# Substitutions in a minibinder against a DUF4262 protein

The binder covered a mixed surface on the DUF4262 domain-containing protein from Geoalkalibacter subterraneus: an exposed strand edge, the helices flanking it, and neighbouring loops bearing both hydrophobic and charged side chains. All structures and outcomes described here were computed, and none was measured in an experiment.

Target sequence: MDKRQEDFFRQRENKIKKKIVSDIENVGWSVIGVFGDIEKNEPPFSYSVGFSRMGKPEIIVVGLPLEIAQSIINEIGQRFKKTGVFPVAGDIRDDLANLPCTFIALSEQAVKERLRAATALMDPPVEALQLIWPDRQGKFPWDEGFDESMRAAQPLLGTPPLKH

Starting binder, 66 residues: MEKKIYVYDADGNEVLTQEEYLKLKEEARKLVPDFFPDSINFNRYFAILFAEKTGKKRFIVIIDVD

Backbone model:
Amino acid sequence: MDKRQEDFFRQRENKIKKKIVSDIENVGWSVIGVFGDIEKNEPPFSYSVGFSRMGKPEIIVVGLPLEIAQSIINEIGQRFKKTGVFPVAGDIRDDLANLPCTFIALSEQAVKERLRAATALMDPPVEALQLIWPDRQGKFPWDEGFDESMRAAQPLLGTPPLKH
Amino acid sequence: MEKKIYVYDADGNEVLTQEEYLKLKEEARKLVPDFFPDSINFNRYFAILFAEKTGKKRFIVIIDVD
Repeated sequence: MDKRQEDFFRQRENKIKKKIVSDIENVGWSVIGVFGDIEKNEPPFSYSVGFSRMGKPEIIVVGLPLEIAQSIINEIGQRFKKTGVFPVAGDIRDDLANLPCTFIALSEQAVKERLRAATALMDPPVEALQLIWPDRQGKFPWDEGFDESMRAAQPLLGTPPLKH
Repeated sequence: MEKKIYVYDADGNEVLTQEEYLKLKEEARKLVPDFFPDSINFNRYFAILFAEKTGKKRFIVIIDVD
């Protein structure tokens, strides 16, 4: 199964690849929304392809509706172009959404599994940050009192921050 | 209206027009609010409606940057 999916992306001149390349050429990045099988608890996710050519990690957002995730990723990219400011792991940003968000670094394996278009089109190694959105009380999944009903919607693709 | 939304199946073929995608989104929004945290349920309903219309459970959406 996984081998056949990898062969698909590697072997095809398809409309998806052409669209992504066009976005990178015209804007500097593309944002890819991926809907998995909801019946298998595969939450949707969105990620950038192109920030790595600017010397920055790609950004992935898991669980939020595509349009919201795309707006956040585009804001990060546009602000970088205007100011040179880009998130790093552990940053807290309260200017991207209606509640503060933070970032964790993805493992190399998670990048290969999730950011497949970035892995196919960008020069290795491809690094990425996951934007982490909080529950209604502003708590992140590693915080005491986090709303457990929200946990399945946002699997963590890297190591949560240490308290120390 | 300028085409800005591109909807593909797992094989890379366009599976909905922009107009069809927007109609499904509005239909899902009538069933579940799209603000947080209910936005997670929005994704579930949208995926169900998408599968009913297209037969596809997995898909890719790219939206042009303005």

In the starting model, the binder's second strand paired with the target's strand edge, while its helices and connecting loop lay against the surface alongside. Each trial was compared with the baseline, meaning the best design up to that point.

## Trial 1: Y21F, K25G and F59R

The binder carrying Y21F, K25G and F59R was predicted to bind far less well than the baseline. Binder Tyr21 and Lys25 had formed a hydrogen bond and a salt bridge with target Glu67, and neither replacement kept a steady contact. Binder Phe59 had rested on target Phe35 and paired with its backbone. Arg59 lost both interactions and lay near the like-charged target Arg116. Disrupted strand pairing was a plausible cause, although no substitution was tested alone.

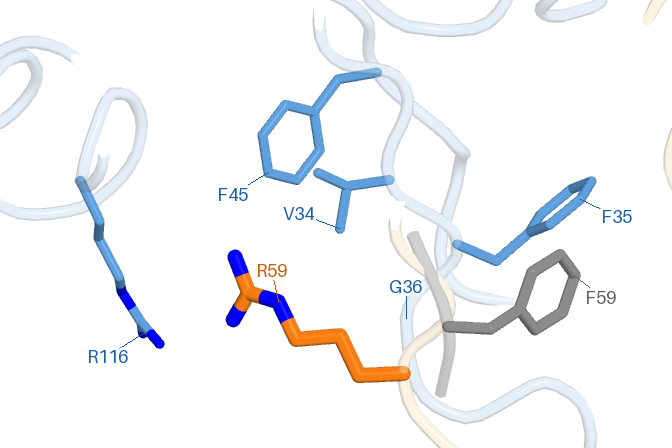
F59R near target Val34, Phe35 and Arg116, with the old side chain in gray, the new one in orange and target residues in blue. Dashes in these pictures mark polar contacts in a single prediction; the description keeps to bonds found in a majority of the models.

## Trial 2: D9V, R58Q and I63L

Following D9V, R58Q and I63L, predicted binding was sharply reduced. Binder Asp9 had only grazed target Ile16, Arg58 had formed a salt bridge with target Glu42, and Ile63 had lain against target Leu66, Glu67 and Gln70. The variant could not be placed reliably on the target, so there were no new contacts to explain the loss.

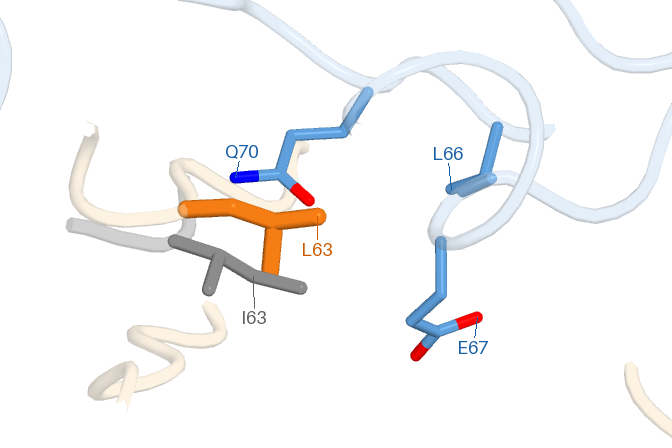
I63L beside target Leu66, Glu67 and Gln70.

## Trial 3: F59H, V61M and I63K

With F59H, V61M and I63K in place, the binder fell far below the baseline in predicted binding. Binder His59 and Met61 retained the backbone pairing and contact with target Phe35. Lys63 gained a salt bridge to target Glu67 but left Leu66 and Gln70. Histidine is more polar than phenylalanine, and methionine longer and more flexible than valine, so similar contacts may have concealed a poorer fit.

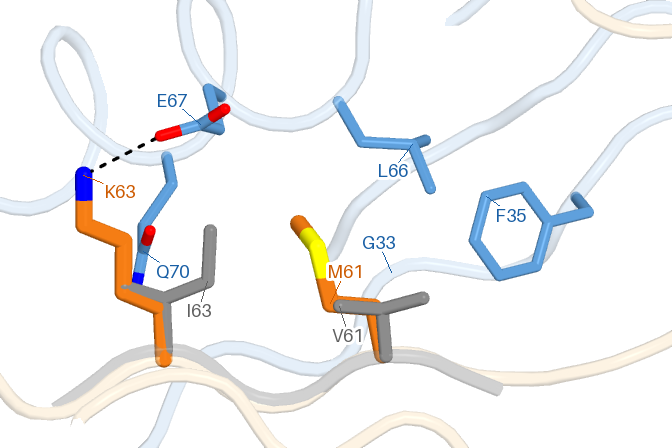
V61M and I63K near target Gly33, Phe35, Leu66, Glu67 and Gln70.

## Trial 4: K25I

In the K25I variant, the modelled interaction with the target was strengthened. Binder Lys25, in the first helix, had both touched target Glu67 and formed a salt bridge with it, whereas Ile25 kept only the packing. Exposed salt bridges often contribute little because water competes for both charges, and a compact, less flexible side chain may have fitted better here. This variant became the baseline.

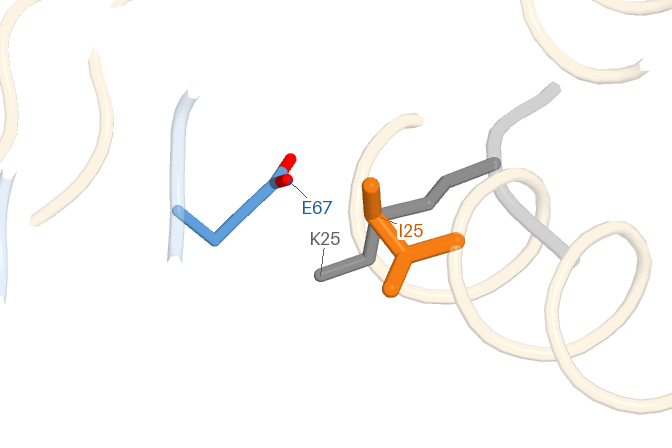
K25I next to target Glu67.

## Trial 5: F35E, F36Y and F42I

According to the model, F35E, F36Y and F42I together likely diminished binding. In the binder's loop, Phe35 had covered target Ile68, a hydrophobic contact that the charged Glu35 did not maintain. Binder Tyr36 stayed on target Trp133, exchanged its other neighbours for Leu99 and hydrogen-bonded to the Pro134 backbone. Binder Ile42 still met target Pro65. Uncovering Ile68 or removing the ring at position 42 could each have contributed.

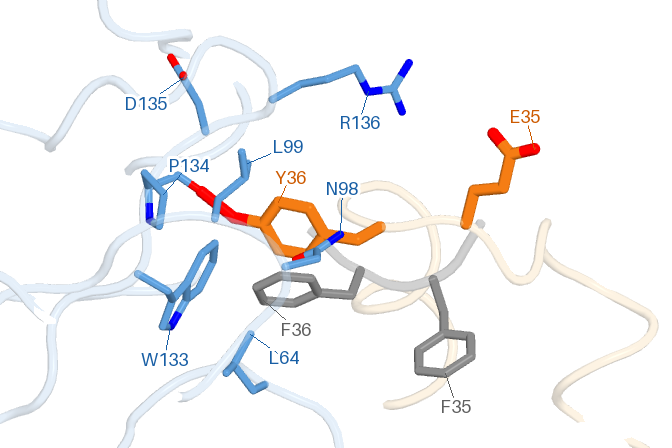
F36Y and F35E, with target Leu64, Leu99, Trp133 and Pro134.

## Trial 6: F42M

Carrying F42M alone, the binder was predicted to underperform the baseline. Met42, in the binder's second helix, touched target Pro65 just as Phe42 had, while binder Ile40 moved off target Ala153 toward Leu64 and Trp133. Aromatic faces stack well against proline, which suggested that the ring mattered and was consistent with the decline in the variant containing Ile42.

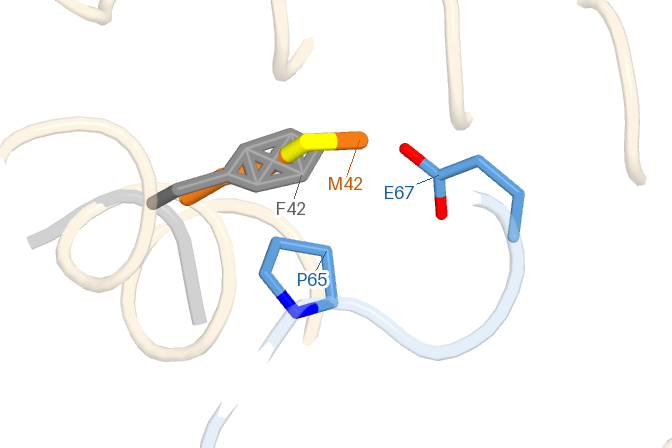
F42M beside target Pro65 and Glu67.

## Trial 7: I40R, R58E and I62Y

After I40R, R58E and I62Y, computed binding was essentially unaltered. Binder Arg40 traded contact with target Met150 for a hydrogen bond to the Ser149 backbone. Binder Glu58 formed a salt bridge with target Arg4 but sat near the acidic Asp37 and Glu42. Binder Tyr62 kept the isoleucine's packing and added hydrogen bonds to target Asp23, Ser30 and the Lys19 backbone, while binder Asp64 lost its salt bridge to Lys19. Gains and losses may have cancelled, and the baseline was kept.

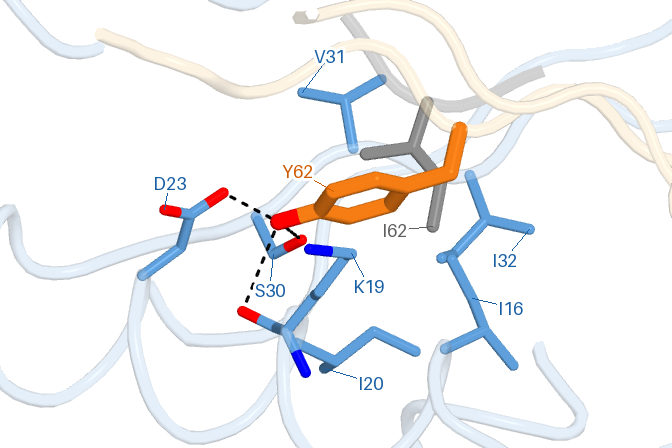
I62Y among target Ile16, Lys19, Ile20, Asp23, Ser30 and Ile32.

## Trial 8: V65I

With V65I in place, the binder roughly matched the baseline in predicted binding. Near the binder's C terminus, both side chains lay against target Val27, Trp29 and Asn74. The extra carbon reached no new partner, so valine, which was retained, seemed sufficient for this patch.

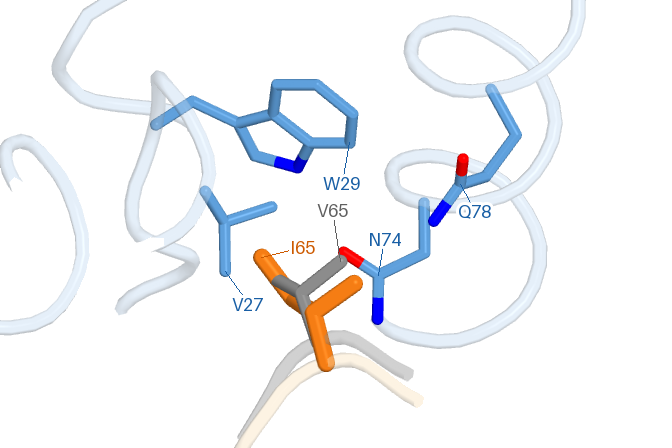
V65I against target Val27, Trp29 and Asn74.

## Trial 9: I25F, D38H and A47L

In the variant combining I25F, D38H and A47L, the predicted interaction was greatly weakened. Binder Asp38 had formed a salt bridge with target Arg136, whereas His38 lay against Trp133 and Met150. Binder Phe25 still met target Glu67, and Leu47 still met target Phe35 and Ile38. The lost charge pair or crowding by the larger side chains might have been responsible, but their effects could not be separated.

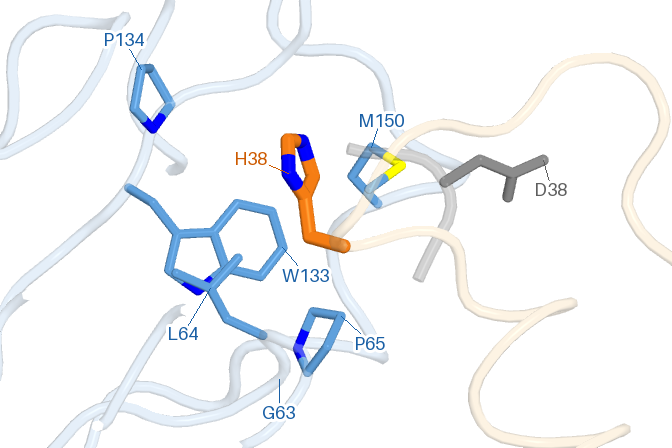
D38H near target Trp133 and Met150, with the old binder superimposed on the new pose.

## Trial 10: D9F, F42Y and I60K

The model indicated that D9F, F42Y and I60K together likely diminished binding severely. Binder Asp9 had been marginal to the interface, Phe42 had covered target Pro65, and Ile60 had rested on target Ile16. No dependable arrangement of the new complex emerged. Lysine beside a hydrophobic patch could have been costly, as could replacing the loop aspartate, but there were no contacts to test either idea.

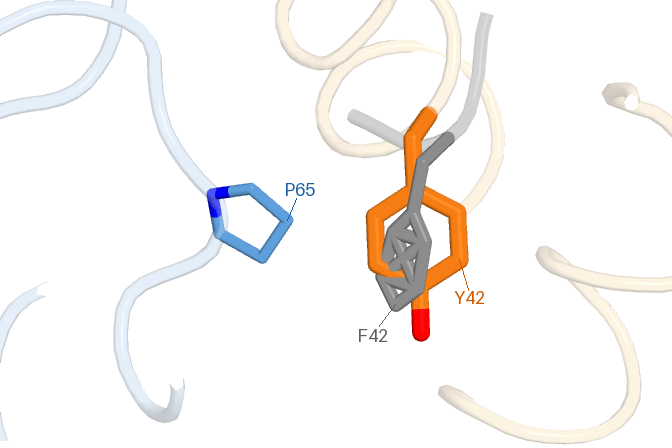
F42Y beside target Pro65.

## Trial 11: F36I, F42Y and R58K

The binder bearing F36I, F42Y and R58K was predicted to outperform the baseline. Binder position 36 left the region around target Leu64 and Trp133 for Ile68. Binder Tyr42 kept a ring on target Pro65 and added a hydrogen bond to Glu67. Binder Lys58 formed a salt bridge with target Asp2 instead of Glu42, and no longer lay close to the like-charged Lys40.

Any of these changes could have helped, and all three substitutions entered the baseline. F42Y had also been present in trial 10, so tyrosine alone seemed unlikely to explain that loss.

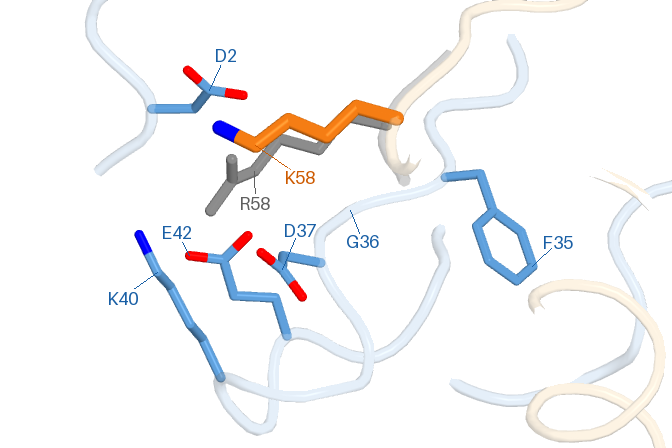
R58K near target Asp2, Gly36, Asp37, Lys40 and Glu42.

## Trial 12: I60T

Following I60T, predicted binding was about the same. On the binder's second strand, Ile60 had touched target Phe8 and Ile16, while the smaller Thr60 reached only Ile16. Threonine is uncharged and shares isoleucine's strand-friendly branching, which may explain the tolerance. The baseline kept isoleucine.

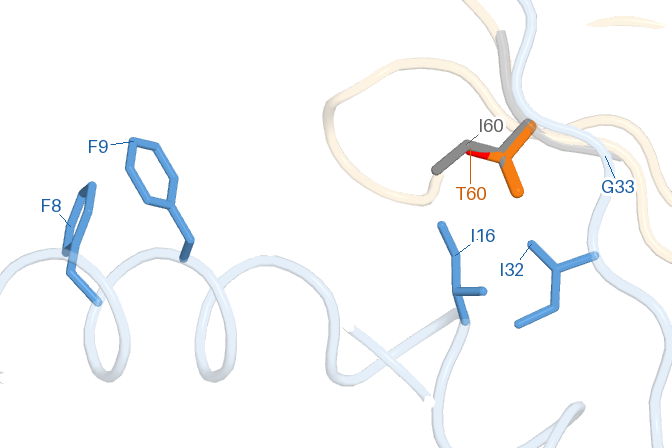
I60T near target Phe8, Ile16 and Ile32.

## Trial 13: D66M

With D66M in place, the binder was computed to be on a par with the baseline. The binder's terminal Asp66 had only brushed target Val27 and Gln78. Met66 hydrogen-bonded to Gln78 through its backbone, so the new side chain apparently offered little, and it was not carried forward.

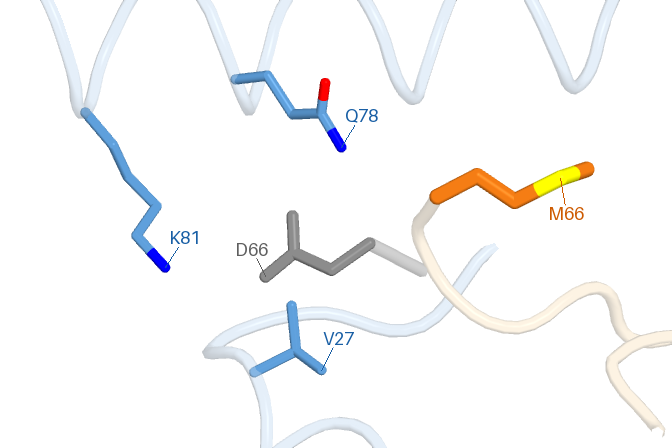
D66M near target Val27, Gln78 and Lys81.

## Trial 14: Y6F, F35Y and I62F

In the Y6F, F35Y and I62F variant, the modelled interaction was preserved. Binder Phe6 stayed on target Lys19 and Tyr35 on target Ile68, so adding or removing a hydroxyl changed little. Binder Phe62 extended its contacts beyond target Lys19 and Ile20 to Ile16 and Ile32. As with Tyr62, there appeared to be room for a ring but no clear reward, and the baseline stood.

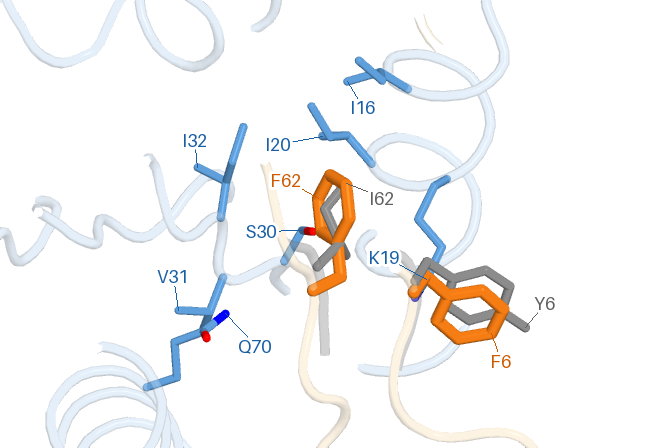
I62F and Y6F near target Ile16, Lys19, Ile20 and Ile32.

## Trial 15: Y6D, A10R and P37L

By the model's account, Y6D, A10R and P37L likely had little net effect on binding. Binder Asp6 all but lost the tyrosine's contact with target Lys19, and position 10 stayed at the fringe near target Phe8. Binder Leu37 kept the proline's contact with target Arg136 and added Leu99. These rim positions seemed permissive, although the effects could have offset one another. None of the substitutions was kept.

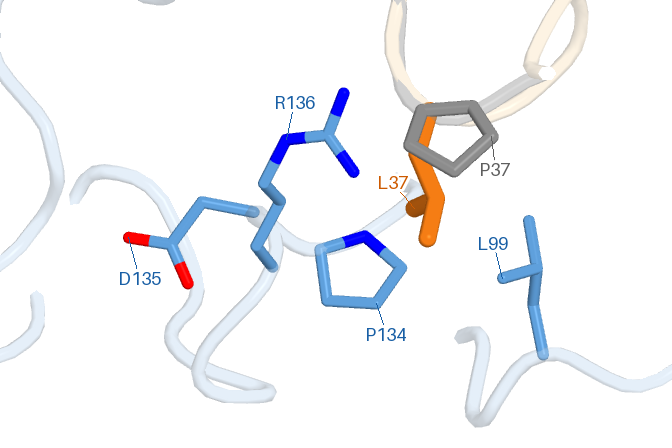
P37L near target Leu99 and Arg136.

## Trial 16: I63A

The binder carrying I63A was predicted to match the baseline. Binder Ile63 had rested on target Gln70, whereas Ala63 only skimmed Asp23, Val31 and Gln70. The larger side chain therefore seemed dispensable here, which cautioned against blaming lost packing at this position for trials 2 and 3. The baseline was unchanged.

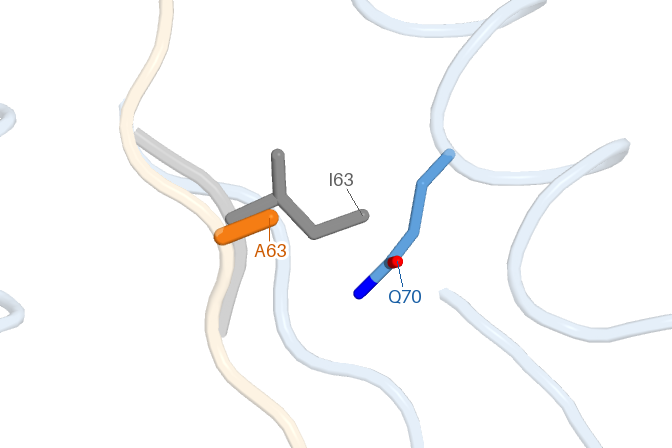
I63A beside target Gln70.

## The final design and what the target favors

The best design came from trial 11 and carried K25I, F36I, F42Y and R58K. It was predicted to bind far better than the starting binder, with a confidently modelled interface.

Final binder: MEKKIYVYDADGNEVLTQEEYLKLIEEARKLVPDFIPDSINYNRYFAILFAEKTGKKKFIVIIDVD

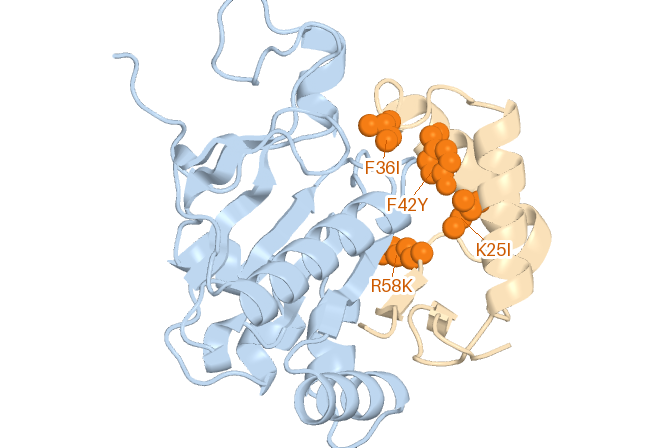
The whole final complex, with the target in pale blue, the binder in pale orange and side chains that differ from the start as orange spheres.

The predictions favored keeping binder Phe59 and Val61 paired with the target backbone at Phe35 and Gly33, with binder Phe46 and Ala47 also covering target Phe35. They favored an aromatic ring at binder position 42 over target Pro65, where tyrosine could also reach Glu67, and isoleucine over lysine at position 25. The best design placed hydrophobic residues at binder positions 35 and 36 against target Ile68, and lysine at 58 near target Asp2, although these were never tested singly.

Binder positions 60, 63, 65 and 66 tolerated the single substitutions tried, and 62 accepted aromatic rings in combination with other changes. The clearest thing to avoid was losing the ring at 42. More tentatively, the predictions disfavored positive charge at binder positions 59, 60 and 63, an acid at 35, and extra bulk at 25 or 47, each seen only alongside other substitutions. Additional salt bridges or hydrogen bonds did not reliably improve predicted binding, which appeared to depend more on intact strand pairing and well-fitted side chains around it.